Scientist: The binder covers a patch of an ABM domain-containing protein where helices and loops present charged side chains alongside proline and aromatic rings.

The target sequence is: MIARIWKGRTKPEHFEEYSQFMRDRAIPDYKSTEGFVKLTFLRRRDEDFAYFELITFWQNMEVIKNFAGDDHDKAKYYPEDKKYLIDFPKEVRHFEVFANERLD

The starting minibinder, 89 residues long, is: GKTNADLIAALEKVVALLEEIIADMGDNKKYKERIKSIKLSLAMDKGELAKAKAAQANGAPDDEEVTSDYNFLWLYYEMMQSEYAVMRQ

Backbone model:
Amino acid sequence: MIARIWKGRTKPEHFEEYSQFMRDRAIPDYKSTEGFVKLTFLRRRDEDFAYFELITFWQNMEVIKNFAGDDHDKAKYYPEDKKYLIDFPKEVRHFEVFANERLD
Amino acid sequence: GKTNADLIAALEKVVALLEEIIADMGDNKKYKERIKSIKLSLAMDKGELAKAKAAQANGAPDDEEVTSDYNFLWLYYEMMQSEYAVMRQ
């Protein structure tokens, strides 16, 4: 299982609106993609920025290539991101999940 | 820096690419939900194209936001070309 991690930031006043955009556009796209496993989307804000860490989990790198293209380290964006994001990192990091525990 | 004409040209390239993807892949059941999402993106980019043309017609200056928008559109265009290449395989 592979974790794909994207980090971004908005103005603090876009904290809720960008979260809702992700619920409306990005999350449904992930859920409909073959090989998607789960996601954990994290947020915080201070007086300067709203910060987002988007963690998506995938079966393997092959399914990530089907989602992100042959240059799979490239970040994926929507047109709406231009309204909210302060910058556009070109690449993301992929990590092998070596432990994945939960307390029931 | 980039001009309003550069921005309009980049938007036209993005719109044309998304239209091509939809025309080529729109009946492929494997990509049904992704094509639905691409159609939403197309509608937004067409709106941005119309706004950019109106701004140019009204003499809008070539400010830093024009260059920022242009750079994002080329990043987005490259991303969609890479995805389309995989979809066509």

Colleague: It meets that patch with its second and third helices. All structures and outcomes here are computed, not measured.

Scientist: Binder Ser41 hydrogen-bonds to target Arg25 and touches Pro79, while binder Phe72 rests against target Tyr77, Pro79, Lys82 and Phe88. Is the binder improved by S41Y+F72V?

Colleague: It appears not; predicted binding is far worse, and no reliable complex emerges. Tyrosine may crowd a small site, or valine may fill the ring's space poorly, but the two effects can't be separated.

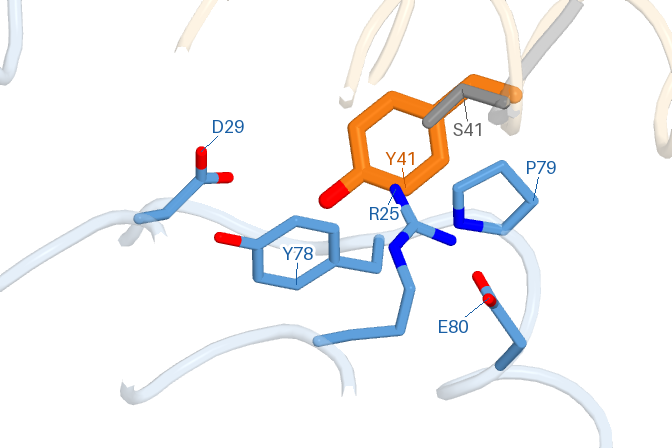
S41Y is laid onto the starting pose near target Arg25 and Pro79, with the old side chain gray, the new one orange and target residues blue. Dashes in these pictures mark polar contacts in a single prediction; the text goes by what most predictions agree on, which may be fewer bonds.

Scientist: Binder Arg34 lies near the like-charged target Lys76, and binder Ser37 hydrogen-bonds to target Arg25 and Asp29. Is weaker binding predicted for R34V+S37D?

Colleague: Yes, much weaker binding is predicted, with no dependable pose. Removing a positive charge and adding a negative one near target Asp29 may be unfavorable.

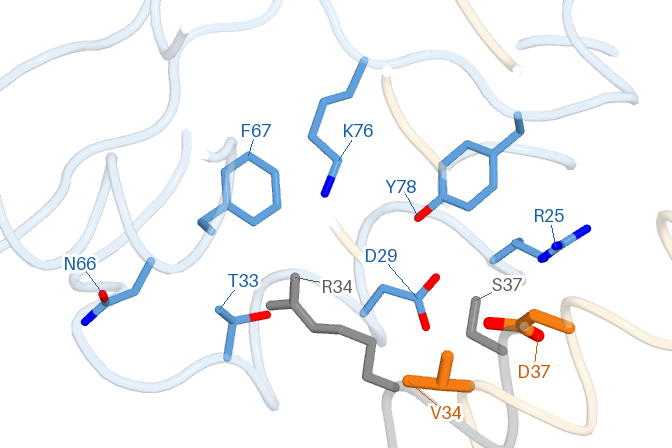
R34V+S37D is shown with target Arg25, Asp29 and Lys76.

Scientist: What does R34K, replacing that same helix 2 arginine, do to affinity?

Colleague: It raises predicted affinity, making this design the current lead. The lysine remains near target Lys76 but forms a salt bridge with Asp29, which may outweigh binder Ser37 losing its hydrogen bond to that aspartate.

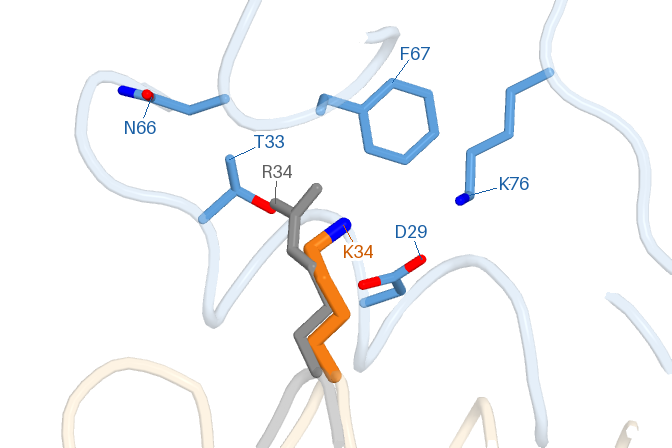
R34K is shown with target Asp29 and Lys76.

Scientist: On binder helix 3, Phe72 sits among the target's rings and Glu78 pairs with target Lys74. Does F72M+E78P improve things?

Colleague: It appears not; modelled binding worsens greatly, and the binder's placement is uncertain. Proline could disrupt the helix as well as remove the salt bridge, and losing the ring may also matter.

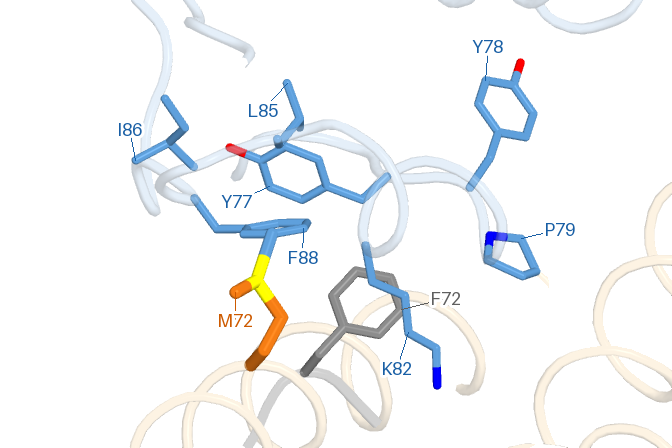
F72M is shown with target Tyr77, Pro79, Lys82 and Phe88.

Scientist: Is F72I, changing only that ring, expected to bind less well than the current lead?

Colleague: Yes, far weaker binding is predicted, again without a trustworthy pose. Isoleucine branches right beside the backbone, so its shape probably fits poorly between target Tyr77 and Phe88, despite being hydrophobic.

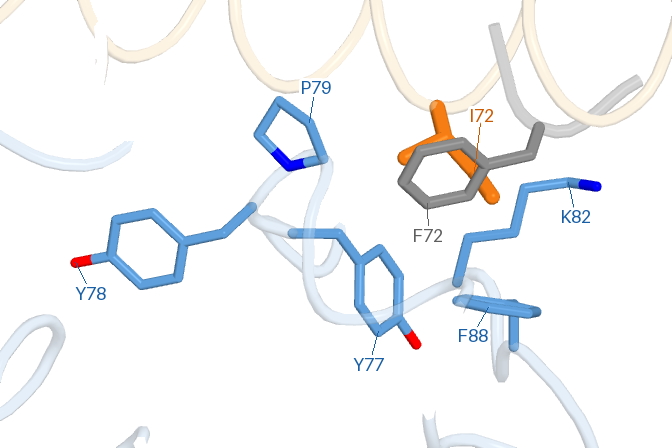
F72I is shown with target Tyr77, Pro79, Lys82 and Phe88.

Scientist: Binder Val86, late in helix 3, touches target Lys65, Gly69 and Asp70. What does V86R do to affinity?

Colleague: It lowers predicted affinity. Arginine hydrogen-bonds to the target backbone at Asn66, Phe67 and Ala68, but brings positive charge near target Lys76, and binder Ser82 loses its bond to target Asp70. Those costs may exceed the gains.

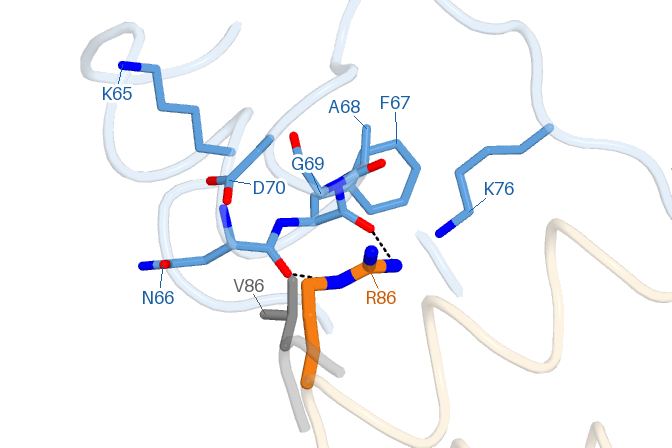
V86R is shown with target Asn66, Phe67, Ala68 and Lys76.

Scientist: Binder Met44, in helix 2, lies against target Pro79 and Glu80. Is the binder improved by M44F?

Colleague: It appears so in the predictions, and this becomes the current lead. Phenylalanine keeps both contacts and reaches target Lys83. Its broad, rigid face plausibly covers this short helix better, though contacts elsewhere shift too.

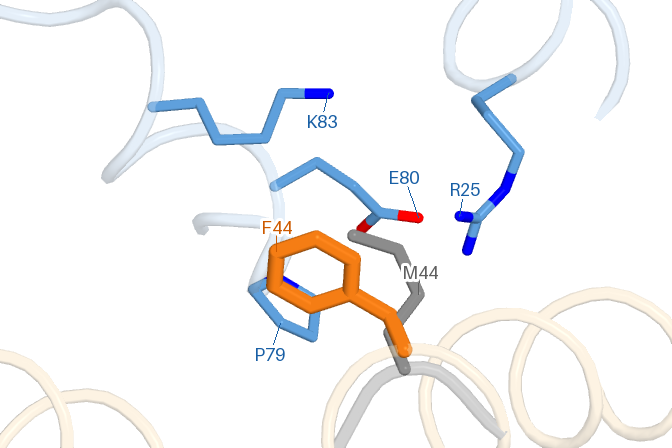
M44F is shown with target Pro79, Glu80 and Lys83.

Scientist: Binder Lys34 now just sits near target Lys76, while binder Met79, in helix 3, touches target Lys76 and Tyr77. Is K34R+M79Q expected to bind less well than the current lead?

Colleague: No, better binding is expected, and both changes carry forward. The restored arginine lies against target Asp29 and forms a salt bridge with it. Glutamine keeps methionine's contacts and adds a hydrogen bond to the backbone of target Tyr77. Either could explain the gain.

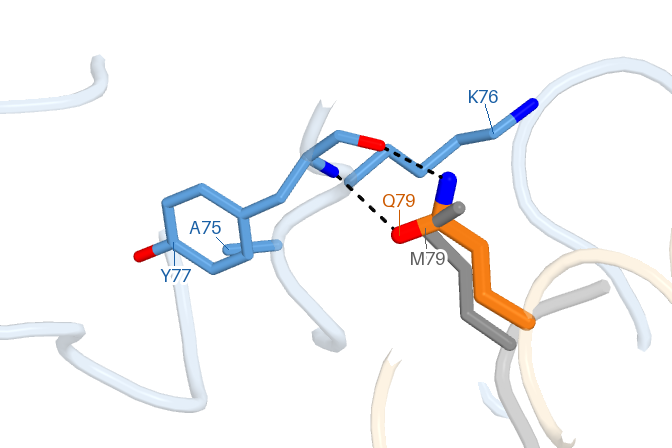
M79Q is shown with target Lys76 and Tyr77.

Scientist: Binder Glu78 now only grazes target Lys74. What does E78G do to affinity?

Colleague: Nothing meaningful; computed affinity holds steady, and the current lead stays. Glycine makes no lasting contact, while binder Lys30 gains a salt bridge with target Glu34. Binder Glu78 seems to contribute little.

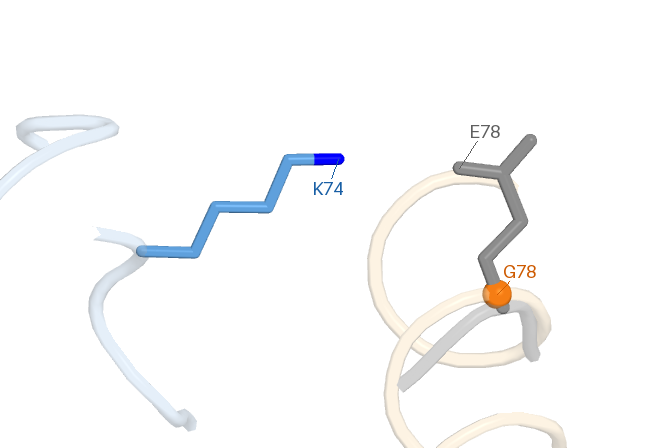
E78G is shown with target Lys74.

Scientist: In binder helix 2, Glu33 touches target Ser32, and Asp45 touches target Pro79. Does E33T+D45V improve the binder?

Colleague: It appears so; predicted binding strengthens, and this is now the current lead. Threonine touches target Pro28 as well as Ser32, and valine stays against target Pro79. Uncharged side chains probably suit those nonpolar prolines better than carboxylates do, though neither change can be credited alone.

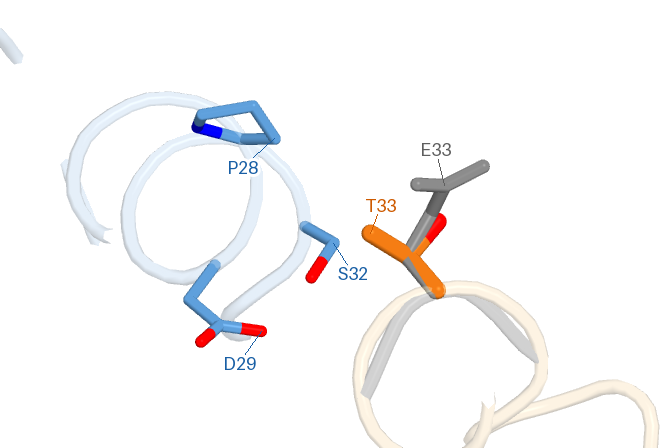
E33T is shown with target Pro28 and Ser32.

Scientist: Binder Ser37 hydrogen-bonds to target Arg25 and Asp29. Is S37D alone expected to weaken binding?

Colleague: No, comparable binding is expected, so serine stays. Aspartate forms a salt bridge with target Arg25 but sits near Asp29, so attraction and repulsion may cancel. That casts suspicion on R34V in the earlier pair, although the surrounding design differs.

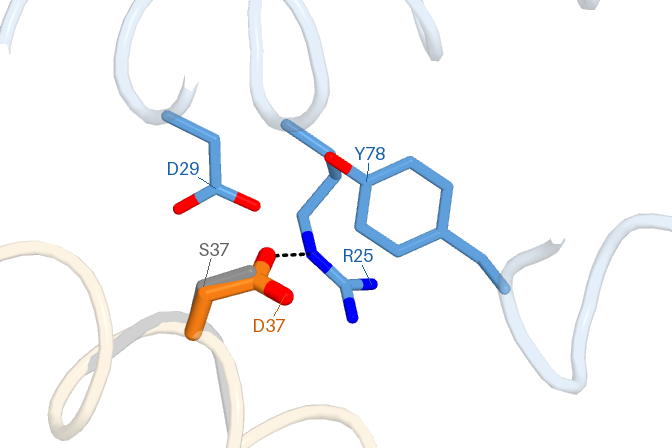
S37D is shown with target Arg25, Asp29 and Tyr78.

Scientist: Binder Leu40, in helix 2, leans on target Arg25. What does L40M do to affinity?

Colleague: Predicted affinity holds steady, and leucine stays. Methionine lies against the same arginine, apparently doing a similar job.

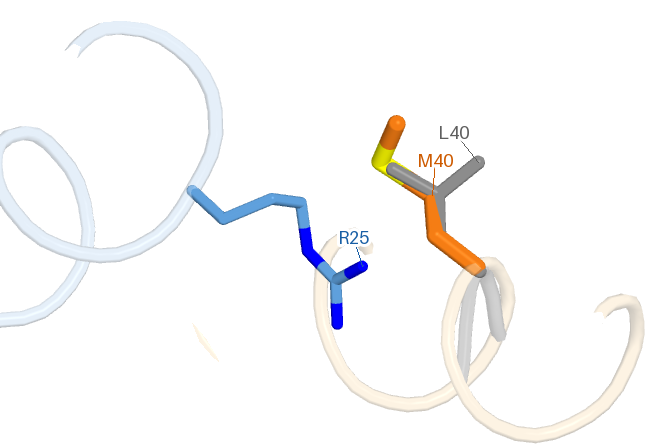
L40M is shown with target Arg25.

Scientist: Binder Tyr76, in helix 3, covers target Tyr77, Tyr78 and Pro79. Binder Gln79 touches target Lys76 and Tyr77, bonding to the latter's backbone. Is Y76M+Q79E an improvement?

Colleague: It appears not; modelled binding worsens. Methionine reaches the same residues, and glutamate keeps the backbone bond but no longer nestles against target Tyr77. Thinner coverage of that loop may be responsible, along with contacts lost elsewhere.

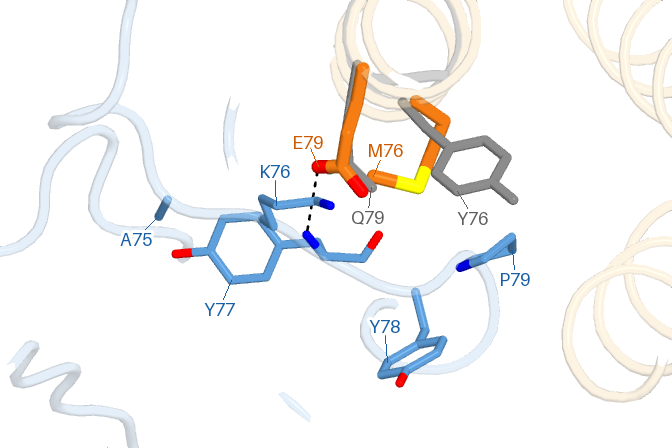
Y76M+Q79E is shown with target Lys76, Tyr77, Tyr78 and Pro79.

Scientist: Binder Glu65, in helix 3, forms a salt bridge with target Lys82. Is weaker binding predicted for E65G?

Colleague: No, comparable binding is predicted, and the current lead stands. The bridge disappears, but binder Asp69 also pairs with that lysine, perhaps making the glutamate dispensable.

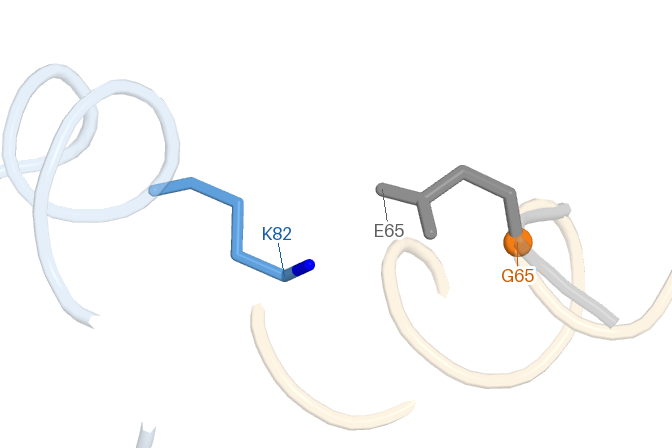
E65G is shown with target Lys82.

Scientist: Binder Ser37 and Leu40 both meet target Arg25, and the serine also bonds to target Asp29. What does S37Y+L40D do to affinity?

Colleague: Nothing meaningful is predicted, so neither is kept. Tyrosine spreads over target Arg25, Pro28 and Asp29, while aspartate only brushes target Arg25 and Glu80. The ring's packing may offset the lost hydrogen bonds and leucine contact.

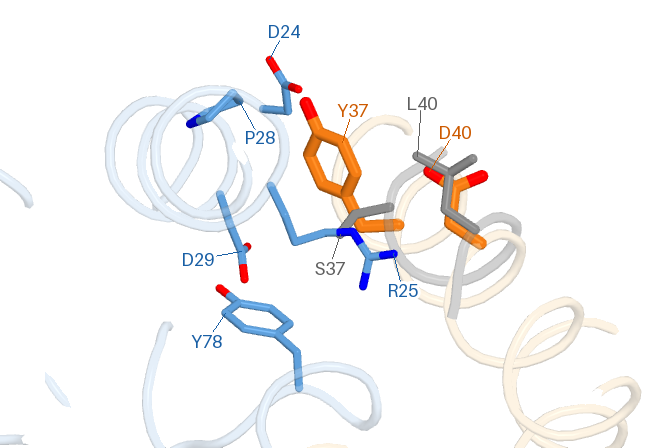
S37Y+L40D is shown with target Arg25, Pro28 and Asp29.

Scientist: With binder Leu40 against target Arg25, and binder Phe72 against target Tyr77, Pro79, Lys82 and Phe88, does L40V+F72L improve the design?

Colleague: It appears not; predicted binding is about the same, and the current lead stays. Valine still touches the arginine, and leucine keeps the ring's partners except target Pro79. Leucine branches farther from the backbone than isoleucine and may fit better, though new contacts, including binder Glu48 with target Lys82, could be compensating.

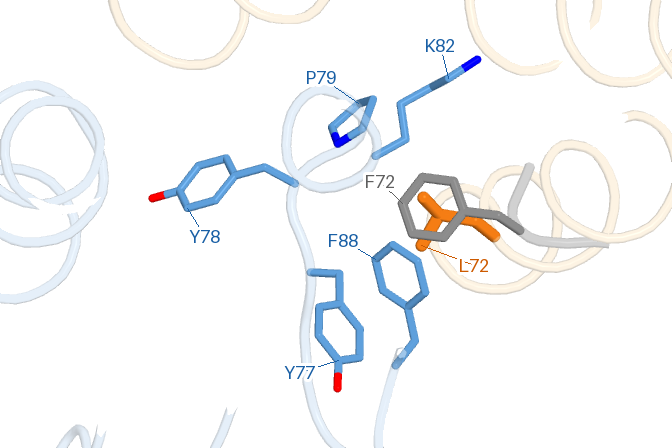
F72L is shown with target Tyr77, Pro79, Lys82 and Phe88.

Scientist: L40Q+Q79Y replaces the leucine on target Arg25 and the glutamine bonded to target Tyr77. Is it expected to bind less well than the current lead?

Colleague: Yes, weaker binding is predicted. Binder Gln40 touches and hydrogen-bonds to target Arg25, but binder Tyr79 meets only target Lys76. Losing the packing and backbone bond at target Tyr77 seems the likelier cause.

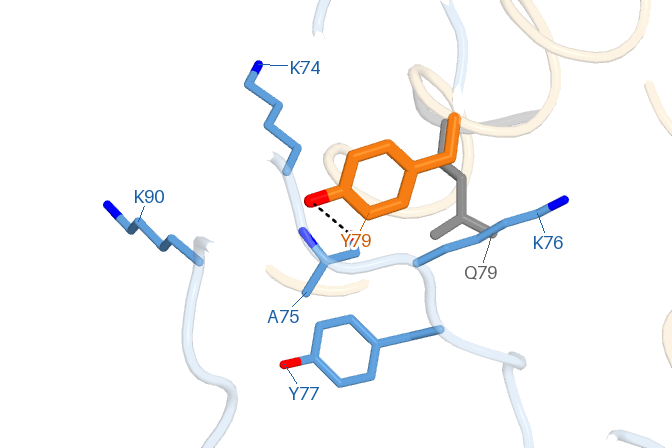
Q79Y is shown with target Lys76 and Tyr77.

Scientist: Binder Ala60 lies in a loop with no consistent target contact. What does A60E do to affinity?

Colleague: Computed affinity holds steady, so alanine stays. Glutamate finds no partner either, presumably being too far from the target.

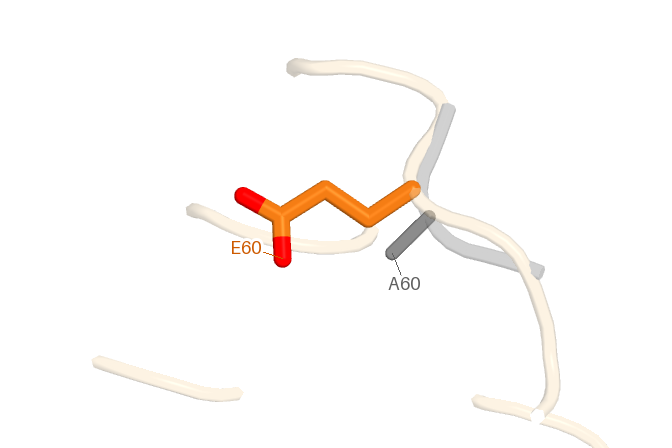
A60E is shown with no target residue close enough to draw.

Scientist: Is the binder improved by S37E+F72Y, changing the serine bonded to target Arg25 and Asp29, and the ring between target Tyr77 and Phe88?

Colleague: It appears not; predicted binding worsens. Glutamate pairs with target Arg25 but approaches the like-charged Asp29. Tyrosine keeps the ring's contacts and hydrogen-bonds to the backbone of target Tyr78. Repulsion or burial of the hydroxyl could be costly, but the contacts don't settle it.

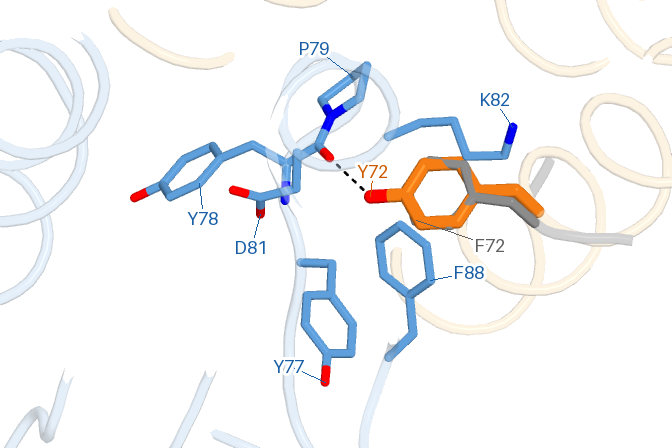
F72Y is shown with target Tyr77, Tyr78, Pro79 and Phe88.

Scientist: Which design ranks highest overall?

Colleague: The one carrying E33T+M44F+D45V+M79Q, with binder position 34 back at arginine. It is predicted to bind far better than the start, with a confidently modelled interface.

Its sequence is: GKTNADLIAALEKVVALLEEIIADMGDNKKYKTRIKSIKLSLAFVKGELAKAKAAQANGAPDDEEVTSDYNFLWLYYEQMQSEYAVMRQ

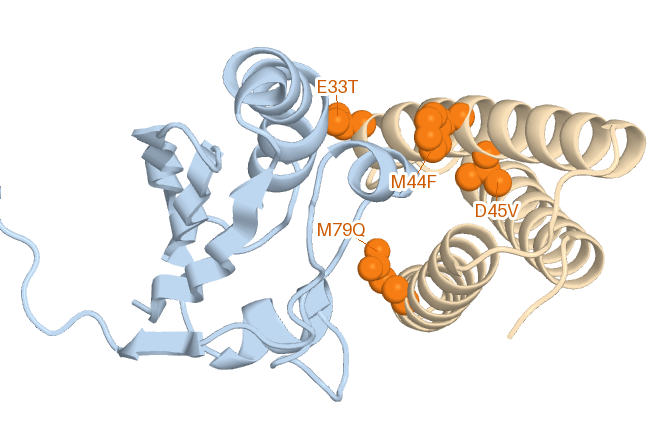
The whole final complex shows the target in pale blue and the binder in pale orange, with side chains that differ from the start as orange spheres.

Scientist: So what does this target want from a binder?

Colleague: The predictions favor a largely nonpolar cover over target Tyr77, Pro79 and their neighbors, supplied by binder Phe44, Val45, Phe72 and Tyr76. A ring at binder position 44 is predicted to help on its own, while 72 favors phenylalanine and accepts leucine in at least one setting.

Around that center, the predictions favor binder Gln79 bonding to the backbone of target Tyr77, and binder Thr33 against target Pro28, though both come from paired changes. Arginine or lysine at binder position 34 can pair with target Asp29. The best design also pairs binder Asp69 and Glu83 with target Lys82 and Lys76 respectively, but their importance is untested. Binder positions 37 and 40 accept varied side chains, and 60, 65 and 78 seem to contribute little.

The predictions argue against isoleucine at binder position 72 and arginine at 86. Less certainly, because the changes come in pairs, they disfavor valine at 34 or 72, bulk at 41, proline within helix 3, and replacements at 76 and 79 that loosen the hold on target Tyr77.